Side-chain choices in a minibinder against a YjbF family lipoprotein

The target, a YjbF family lipoprotein from Pseudoxanthomonas: MLMLAGCGTVMQTSVDFVRTAVAGKEDLSEAATKVAALPYASLLMDDGQYRAVMVLGNDDEGRLSWHSRQAVVFLCEGGVLCGTHGLRAGLDDARIEGDNPFTDLRTVGEAGITVSRRYDWRSGYRYGVPVTGQLRRVGQETVADPLGRSRSLARYEERLEGPGVEGTNTYWVDPATGVLWKSRQLAAPDVYLEISLIKPYRRRSQ

The starting binder, 74 residues long: DEEKIFKKAKRILKKNGIKNPELGSLVKLDDKKYSLSFIFVEDDKEKWGFIVIPYDEDDPDIDGPFNFYTLDVN

Modelled complex:
Amino acid sequence: MLMLAGCGTVMQTSVDFVRTAVAGKEDLSEAATKVAALPYASLLMDDGQYRAVMVLGNDDEGRLSWHSRQAVVFLCEGGVLCGTHGLRAGLDDARIEGDNPFTDLRTVGEAGITVSRRYDWRSGYRYGVPVTGQLRRVGQETVADPLGRSRSLARYEERLEGPGVEGTNTYWVDPATGVLWKSRQLAAPDVYLEISLIKPYRRRSQ
Amino acid sequence: DEEKIFKKAKRILKKNGIKNPELGSLVKLDDKKYSLSFIFVEDDKEKWGFIVIPYDEDDPDIDGPFNFYTLDVN
Repeated sequence: MLMLAGCGTVMQTSVDFVRTAVAGKEDLSEAATKVAALPYASLLMDDGQYRAVMVLGNDDEGRLSWHSRQAVVFLCEGGVLCGTHGLRAGLDDARIEGDNPFTDLRTVGEAGITVSRRYDWRSGYRYGVPVTGQLRRVGQETVADPLGRSRSLARYEERLEGPGVEGTNTYWVDPATGVLWKSRQLAAPDVYLEISLIKPYRRRSQ
Repeated sequence: DEEKIFKKAKRILKKNGIKNPELGSLVKLDDKKYSLSFIFVEDDKEKWGFIVIPYDEDDPDIDGPFNFYTLDVN
């Protein structure tokens, strides 16, 4: 159950976070288990130096903010990474120009499609950087989530090319439901965020 | 303006039982909402949280939904 605050109303909850760069084996798994028991959507984020369980804090017409003690990560329509704060990658905005295939990745086949993107990076003051993505379905594989639950997910890859940009985003989607359970997305040149859902956000009603 | 947003957040937190919060990062979430991380002490334990508050430069006293979360280690 997602609890929504009313005007002037306070919602308070206790969530156990284990913040340690040298945590033993299962410290983040224990945190993920405790957070999964709460009525809030959550995910595990790893940028290669900082790894945290994050809780959903805001839904601005599909632009979701996810929060840890140190950082905020924005995921836009379709789970597309569109902003970061408090991470080594300084992403002010990332936009898809034209149709957004991530609203339902299952429509994308092995032949693939071209995705036009623009990035605004604080690092180096690189704004409006055009990036082309070649997005295609590449297979199906078993993927474990932060709670150790395994799912057979369809794997998609998006090869990225642009001025000073070369890399690959990866997406793992439940073919039955369309849920994007895991992704690895470019946050800045040579920096990726790995994002694994713990408890998906259920948007209310149509 | 950043100072007005900090003041509003501190006021809300104090009114809701979070005494002497140490405010951290300010992040704009949308046109009329901001989040702030914070640290406080409760029952001799350091805890952290974040608050999502309404704020509009043209109407700093805008009344709207807010929420905050506190997070601790067991």

The site spans target strands bearing Val55, Gly57, Asn58, His67, Val72 and Phe74, the loop carrying Arg69, and a loop stretch near the target's N-terminus. The binder meets it with four strands. Structures and binding changes alike are computational predictions here, not laboratory observations. Each round is compared with the baseline, the best design so far.

1. What does glutamine in place of Asn67 do, where the binder's fourth strand only grazes target Thr9, Met11 and Gly57? It is predicted to leave binding about the same, so the baseline stands. The pose shifts and Gln67 hydrogen-bonds to the backbone of target Gly57, a gain perhaps offset by the cost of ordering a longer side chain.

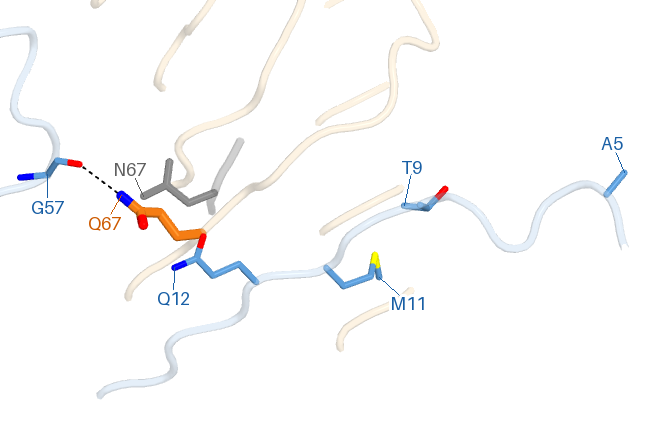
Glutamine (orange) in place of binder Asn67 (gray), with target residues including Thr9, Met11 and Gly57 in blue. Only one of the repeated predictions is pictured each time, with dashes for its possible hydrogen bonds; some don't hold up in repeat predictions, and the text doesn't count them.

2. Asp30, on the binder's first strand, hydrogen-bonds to target Asn58 and rests against the like-charged target Asp60. How does lysine in place of Asp30 fare? The mutation is predicted to weaken binding and is dropped. Lys30 keeps contact with Asp60, adds a backbone hydrogen bond to it and forms a salt bridge with target Glu61. Binder Lys33 and Ser35 gain polar contacts too. However, the pose shifts and binder Leu29 loses its backbone hydrogen bond to target Arg63, which may outweigh these gains.

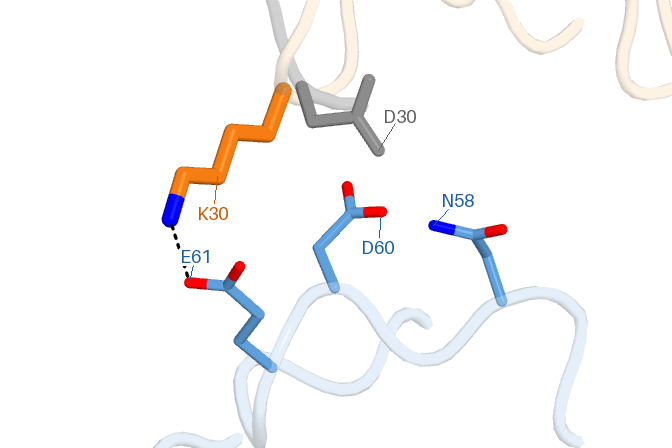
Lysine in place of binder Asp30, near target Asn58, Asp60 and Glu61.

3. What follows from tyrosine in place of Phe50, a third-strand binder residue lying against target Gly57 and His67? Binding is predicted to weaken sharply, and phenylalanine stays. The variant cannot be placed reliably on the target. Possibly the added hydroxyl lacks room or would be buried without a partner.

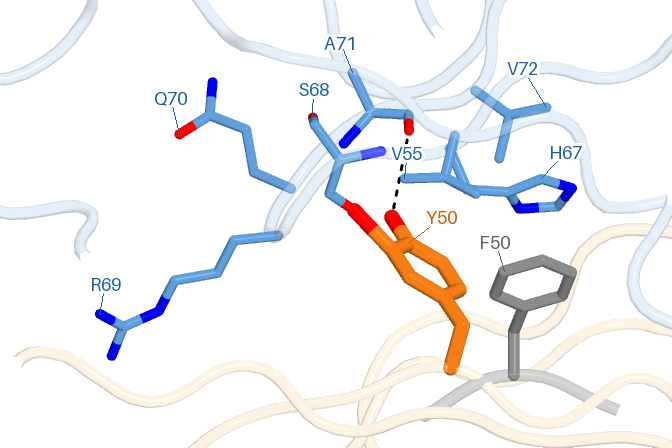
Tyrosine in place of binder Phe50, with target Val55, His67 and Ser68.

4. Leu71, on the binder's fourth strand, touches target Val15 and Phe17. What happens with phenylalanine in place of Leu71? This is predicted to strengthen binding and becomes the baseline. The ring keeps both contacts and also reaches target Val55. Fuller coverage of this hydrophobic patch probably explains the gain, even though the pose shifts and binder Asp30 loses its hydrogen bond to target Asn58.

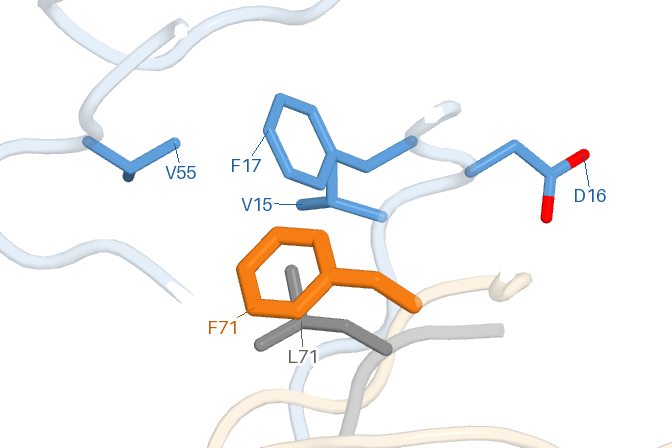
Phenylalanine in place of binder Leu71, with target Val15, Phe17 and Val55.

5. Consider isoleucine in place of both Ser35 and Asn67, threonine in place of Ile39, and phenylalanine in place of Trp48. On the binder's second strand, Ser35 brushes target His67 and Val72, while Ile39 contacts target Arg69. Third-strand Trp48 lies against target Phe17, Ser68 and Arg69, and binder Asn67 skims target Met11 and Gly57. What is the combined effect? The set is predicted to weaken binding greatly and is discarded. No dependable bound arrangement emerges. Losing the broad tryptophan ring may matter, but no mutation can be singled out.

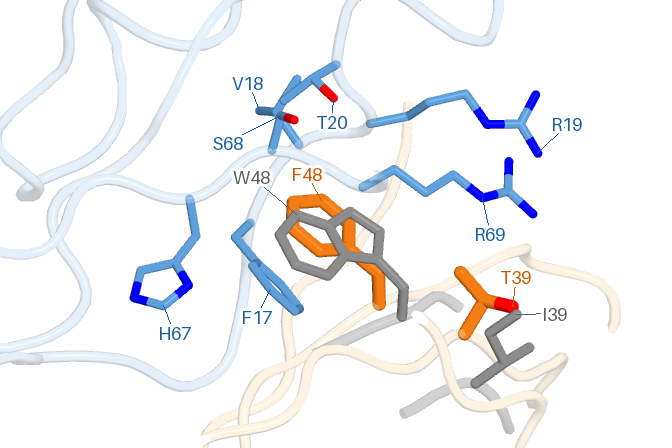
Phenylalanine in place of binder Trp48 and threonine in place of Ile39, near target Phe17, Ser68 and Arg69.

6. What about glutamate in place of Val27, threonine in place of Lys33, glutamine in place of Ser35 and methionine in place of Asp63? In the binder, first-strand Val27 nestles against target Val72, Phe74 and His85, and second-strand Lys33 hydrogen-bonds to target Asn58. Binder Ser35 lightly touches target His67 and Val72, while loop residue Asp63 has no steady contact. Together the mutations are predicted to weaken binding severely, so the baseline holds. The pose is uncertain. A charge against a largely nonpolar patch at binder position 27 is one plausible cause, though it is not tested alone.

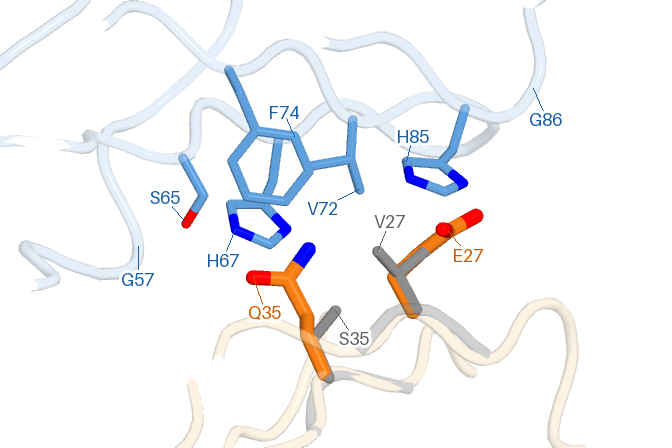
Glutamate in place of binder Val27 and glutamine in place of Ser35, overlaid on the baseline pose near target His67, Val72, Phe74 and His85.

7. This round puts phenylalanine in place of both Ser25 and Asp30, arginine in place of Phe66, and leucine in place of Phe71. The binder's first-strand Ser25 has no regular partner, its Asp30 abuts target Asp60, its loop residue Phe66 touches target Val10, and its Phe71 covers target Val15, Phe17 and Val55. Where does that leave binding? It is predicted to weaken by a wide margin, and none of the mutations is kept. There is no trustworthy pose to inspect. Undoing round 4 probably contributes, but the effects cannot be separated.

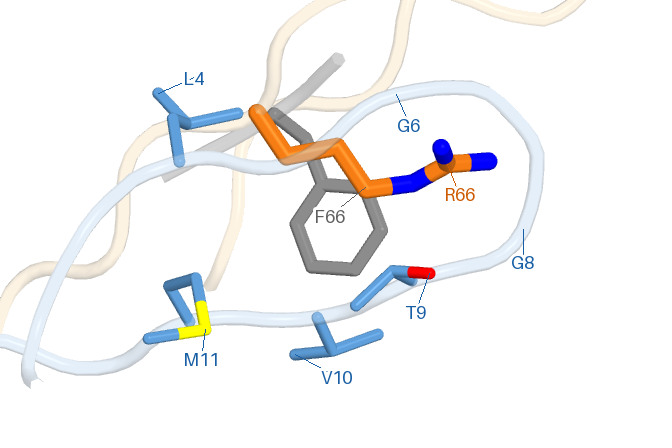
Arginine in place of binder Phe66, overlaid on the baseline pose near target Gly8, Thr9 and Val10.

8. Phe68, on the binder's fourth strand, leans on target Gln12. What comes of isoleucine in place of Phe68? The mutation is predicted to strengthen binding and is carried forward. Ile68 contacts target Val10 and makes backbone-to-backbone hydrogen bonds with target Thr9 and Met11. Binder Asp30 regains its bond to target Asn58, and binder Val73 meets target Arg69. Beta-branched residues favor extended backbones, which may help this strand pair with the target's N-terminal stretch.

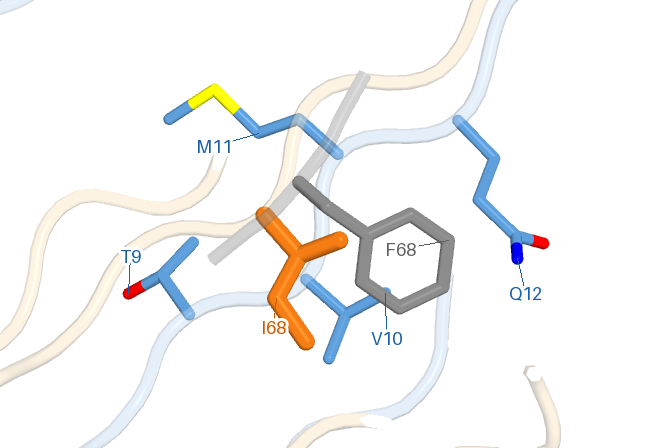
Isoleucine in place of binder Phe68, beside target Thr9, Val10, Met11 and Gln12.

9. Leu29, on the binder's first strand, sits against target Asn58 and Phe74 and makes a backbone hydrogen bond to target Arg63. How does phenylalanine in place of Leu29 compare? It is predicted to weaken binding drastically, so leucine remains. No convincing complex is found, and the rigid ring may simply be too large for this spot.

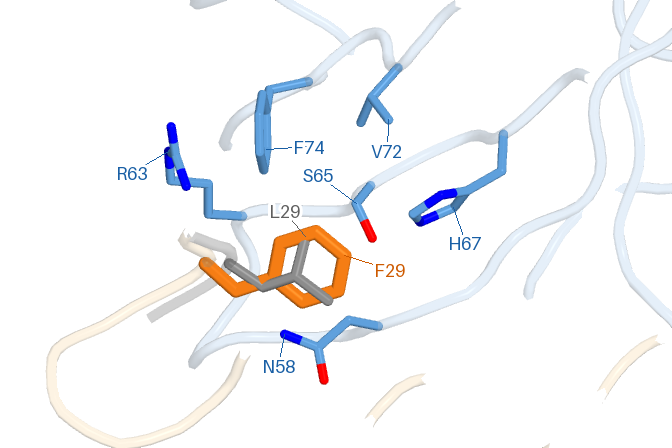
Phenylalanine in place of binder Leu29, overlaid on the baseline pose near target Asn58, Arg63 and Phe74.

10. What is the effect of asparagine in place of Ile18, a binder loop residue in glancing contact with target Gln12? Predicted binding is essentially unchanged, and the baseline stays. Asn18 has no steady contact, and binder Val73 parts from target Arg69. The position is probably too peripheral to matter much.

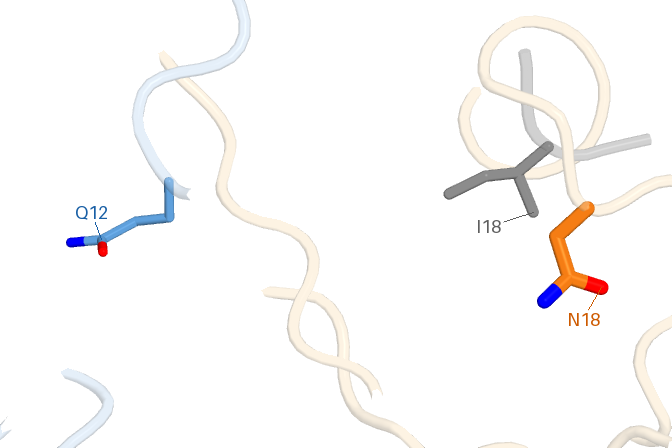
Asparagine in place of binder Ile18, near target Gln12.

11. Tyr69, on the binder's fourth strand, contacts target Met11, Tyr40 and Val55. What does phenylalanine in place of Tyr69 bring? Binding is predicted to hold roughly level, so tyrosine is retained. Phe69 touches target Met11 and Gly57, while binder Val73 loses target Arg69. The ring seems to trade one set of contacts for a comparable one.

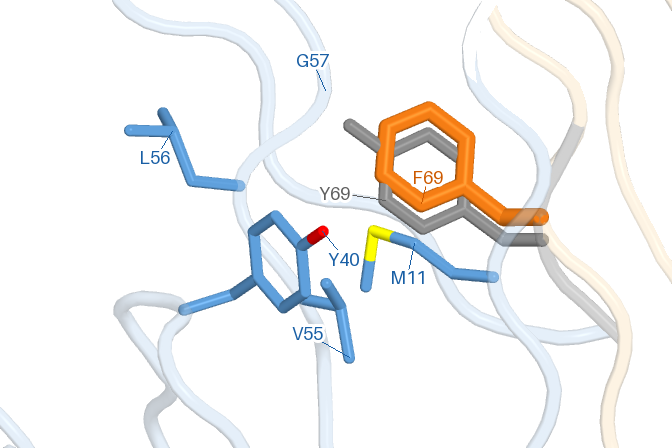
Phenylalanine in place of binder Tyr69, with target Met11, Tyr40, Val55 and Gly57.

12. Binder loop residue Phe66 now rests on target Gly8 and shares a backbone hydrogen bond with target Thr9. What results from tryptophan in place of Phe66? Little change in binding is predicted, and the mutation is set aside. Trp66 spreads over target Gly8, Thr9 and Val10, but the backbone bond disappears and binder Phe71 loses target Val15. These changes may cancel.

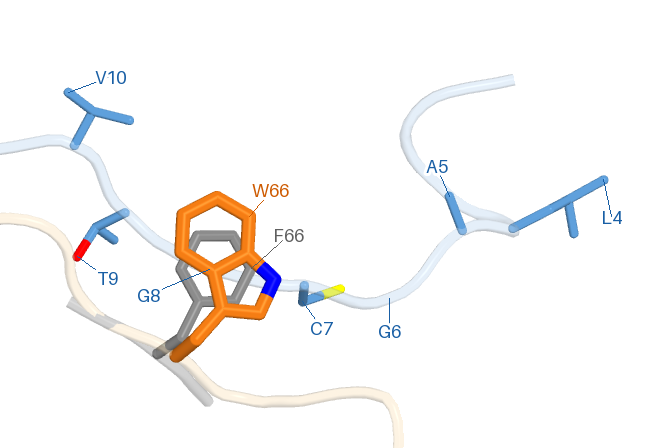
Tryptophan in place of binder Phe66, beside target Gly8, Thr9 and Val10.

13. Ile39, on the binder's second strand, lies against target Arg69. How does binding respond to aspartate in place of Ile39? It is predicted to strengthen, giving a new baseline. Asp39 forms a salt bridge with that arginine, whose positive charge is probably better served by a carboxylate than by a hydrocarbon.

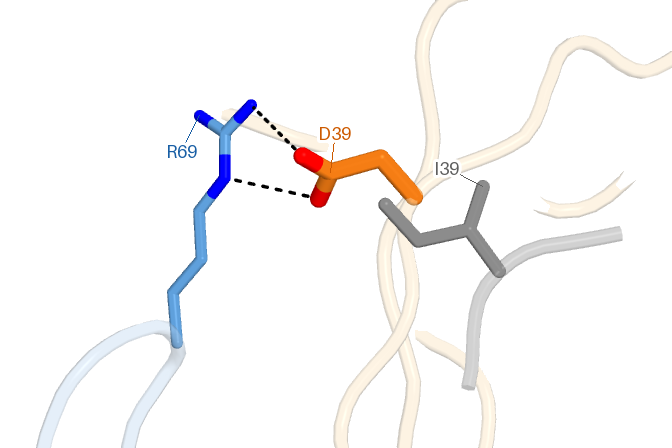
Aspartate in place of binder Ile39, beside target Arg69.

14. Take serine in place of Lys33, glutamine in place of Phe50, leucine in place of Ile62 and valine in place of Thr70. Binder Lys33 hydrogen-bonds to target Asn58, and binder Phe50 covers target Gly57 and His67. Neither Ile62, in a binder loop, nor Thr70, on the fourth strand, now has a steady contact. What do they do together? They are predicted to weaken binding heavily and are not adopted. The binder's placement is unresolved. Losing Phe50 is a reasonable suspect given round 3, but the other mutations may contribute.

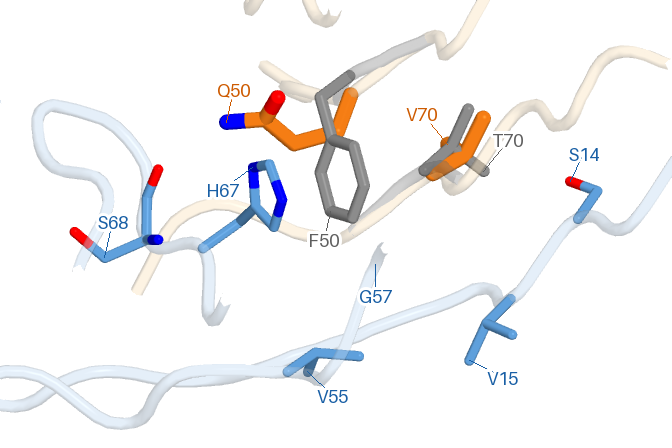
Valine in place of binder Thr70 and glutamine in place of Phe50, overlaid on the baseline pose near target Val15, Gly57 and His67.

15. What happens with aspartate in place of Asn20, alanine in place of Asp30, serine in place of Ile62 and tyrosine in place of Phe66? Binder Asp30 hydrogen-bonds to target Asn58 and abuts target Asp60. In the binder's loops, Asn20 and Ile62 lack steady contacts, and Phe66 just grazes target Thr9 and Val10. The combination is predicted to strengthen binding and is kept. Ala30 still touches target Asp60, while none of the new loop residues holds a contact. Binder Asp72 gains contact with target Asp16 and a backbone hydrogen bond with target Phe17. Relief of repulsion from Asp60 is a possible reason, although no mutation is isolated and round 2 shows that removing this acid is not always enough.

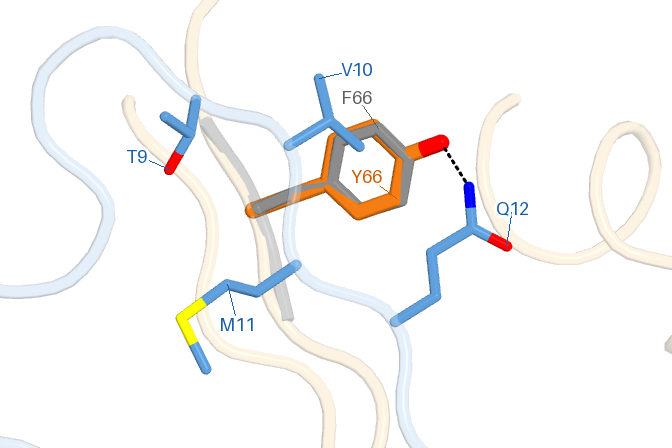
Tyrosine in place of binder Phe66, with target Thr9, Val10, Met11 and Gln12.

The best design combines the mutations of rounds 4, 8, 13 and 15, and is predicted to bind far more strongly than the start, with a confidently modelled interface. Its sequence: DEEKIFKKAKRILKKNGIKDPELGSLVKLADKKYSLSFDFVEDDKEKWGFIVIPYDEDDPDSDGPYNIYTFDVN

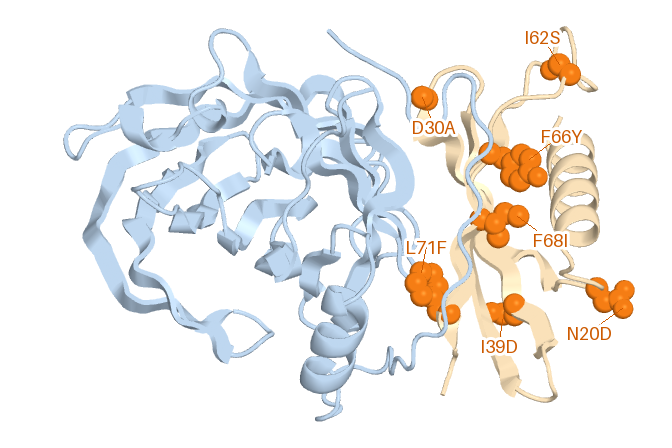
The whole final complex, with the target pale blue, the binder pale orange and side chains that differ from the start as orange spheres.

For this target, the predictions favor closely fitted hydrophobic side chains on the binder's strands: Val27 against target Val72, Phe74 and His85, Leu29 against target Asn58, His67 and Phe74, Phe50 over target Gly57 and His67, and Phe71 against target Phe17 and Val55. They favor isoleucine at binder position 68, though its backbone bonds are not steady in the final model, and accept tyrosine or phenylalanine at 69. Target Arg69 suits an acid at binder position 39, with Trp48 alongside. The best design also keeps Lys33 bonded to target Asn58 and places a small, neutral Ala30 beside target Asp60.

In the binder, the predictions argue against a hydroxyl on the ring at 50, a bulky aromatic at 29 and lysine at 30. A charge at 27 and a smaller ring at 48 also look risky, although that evidence comes only from combined mutations.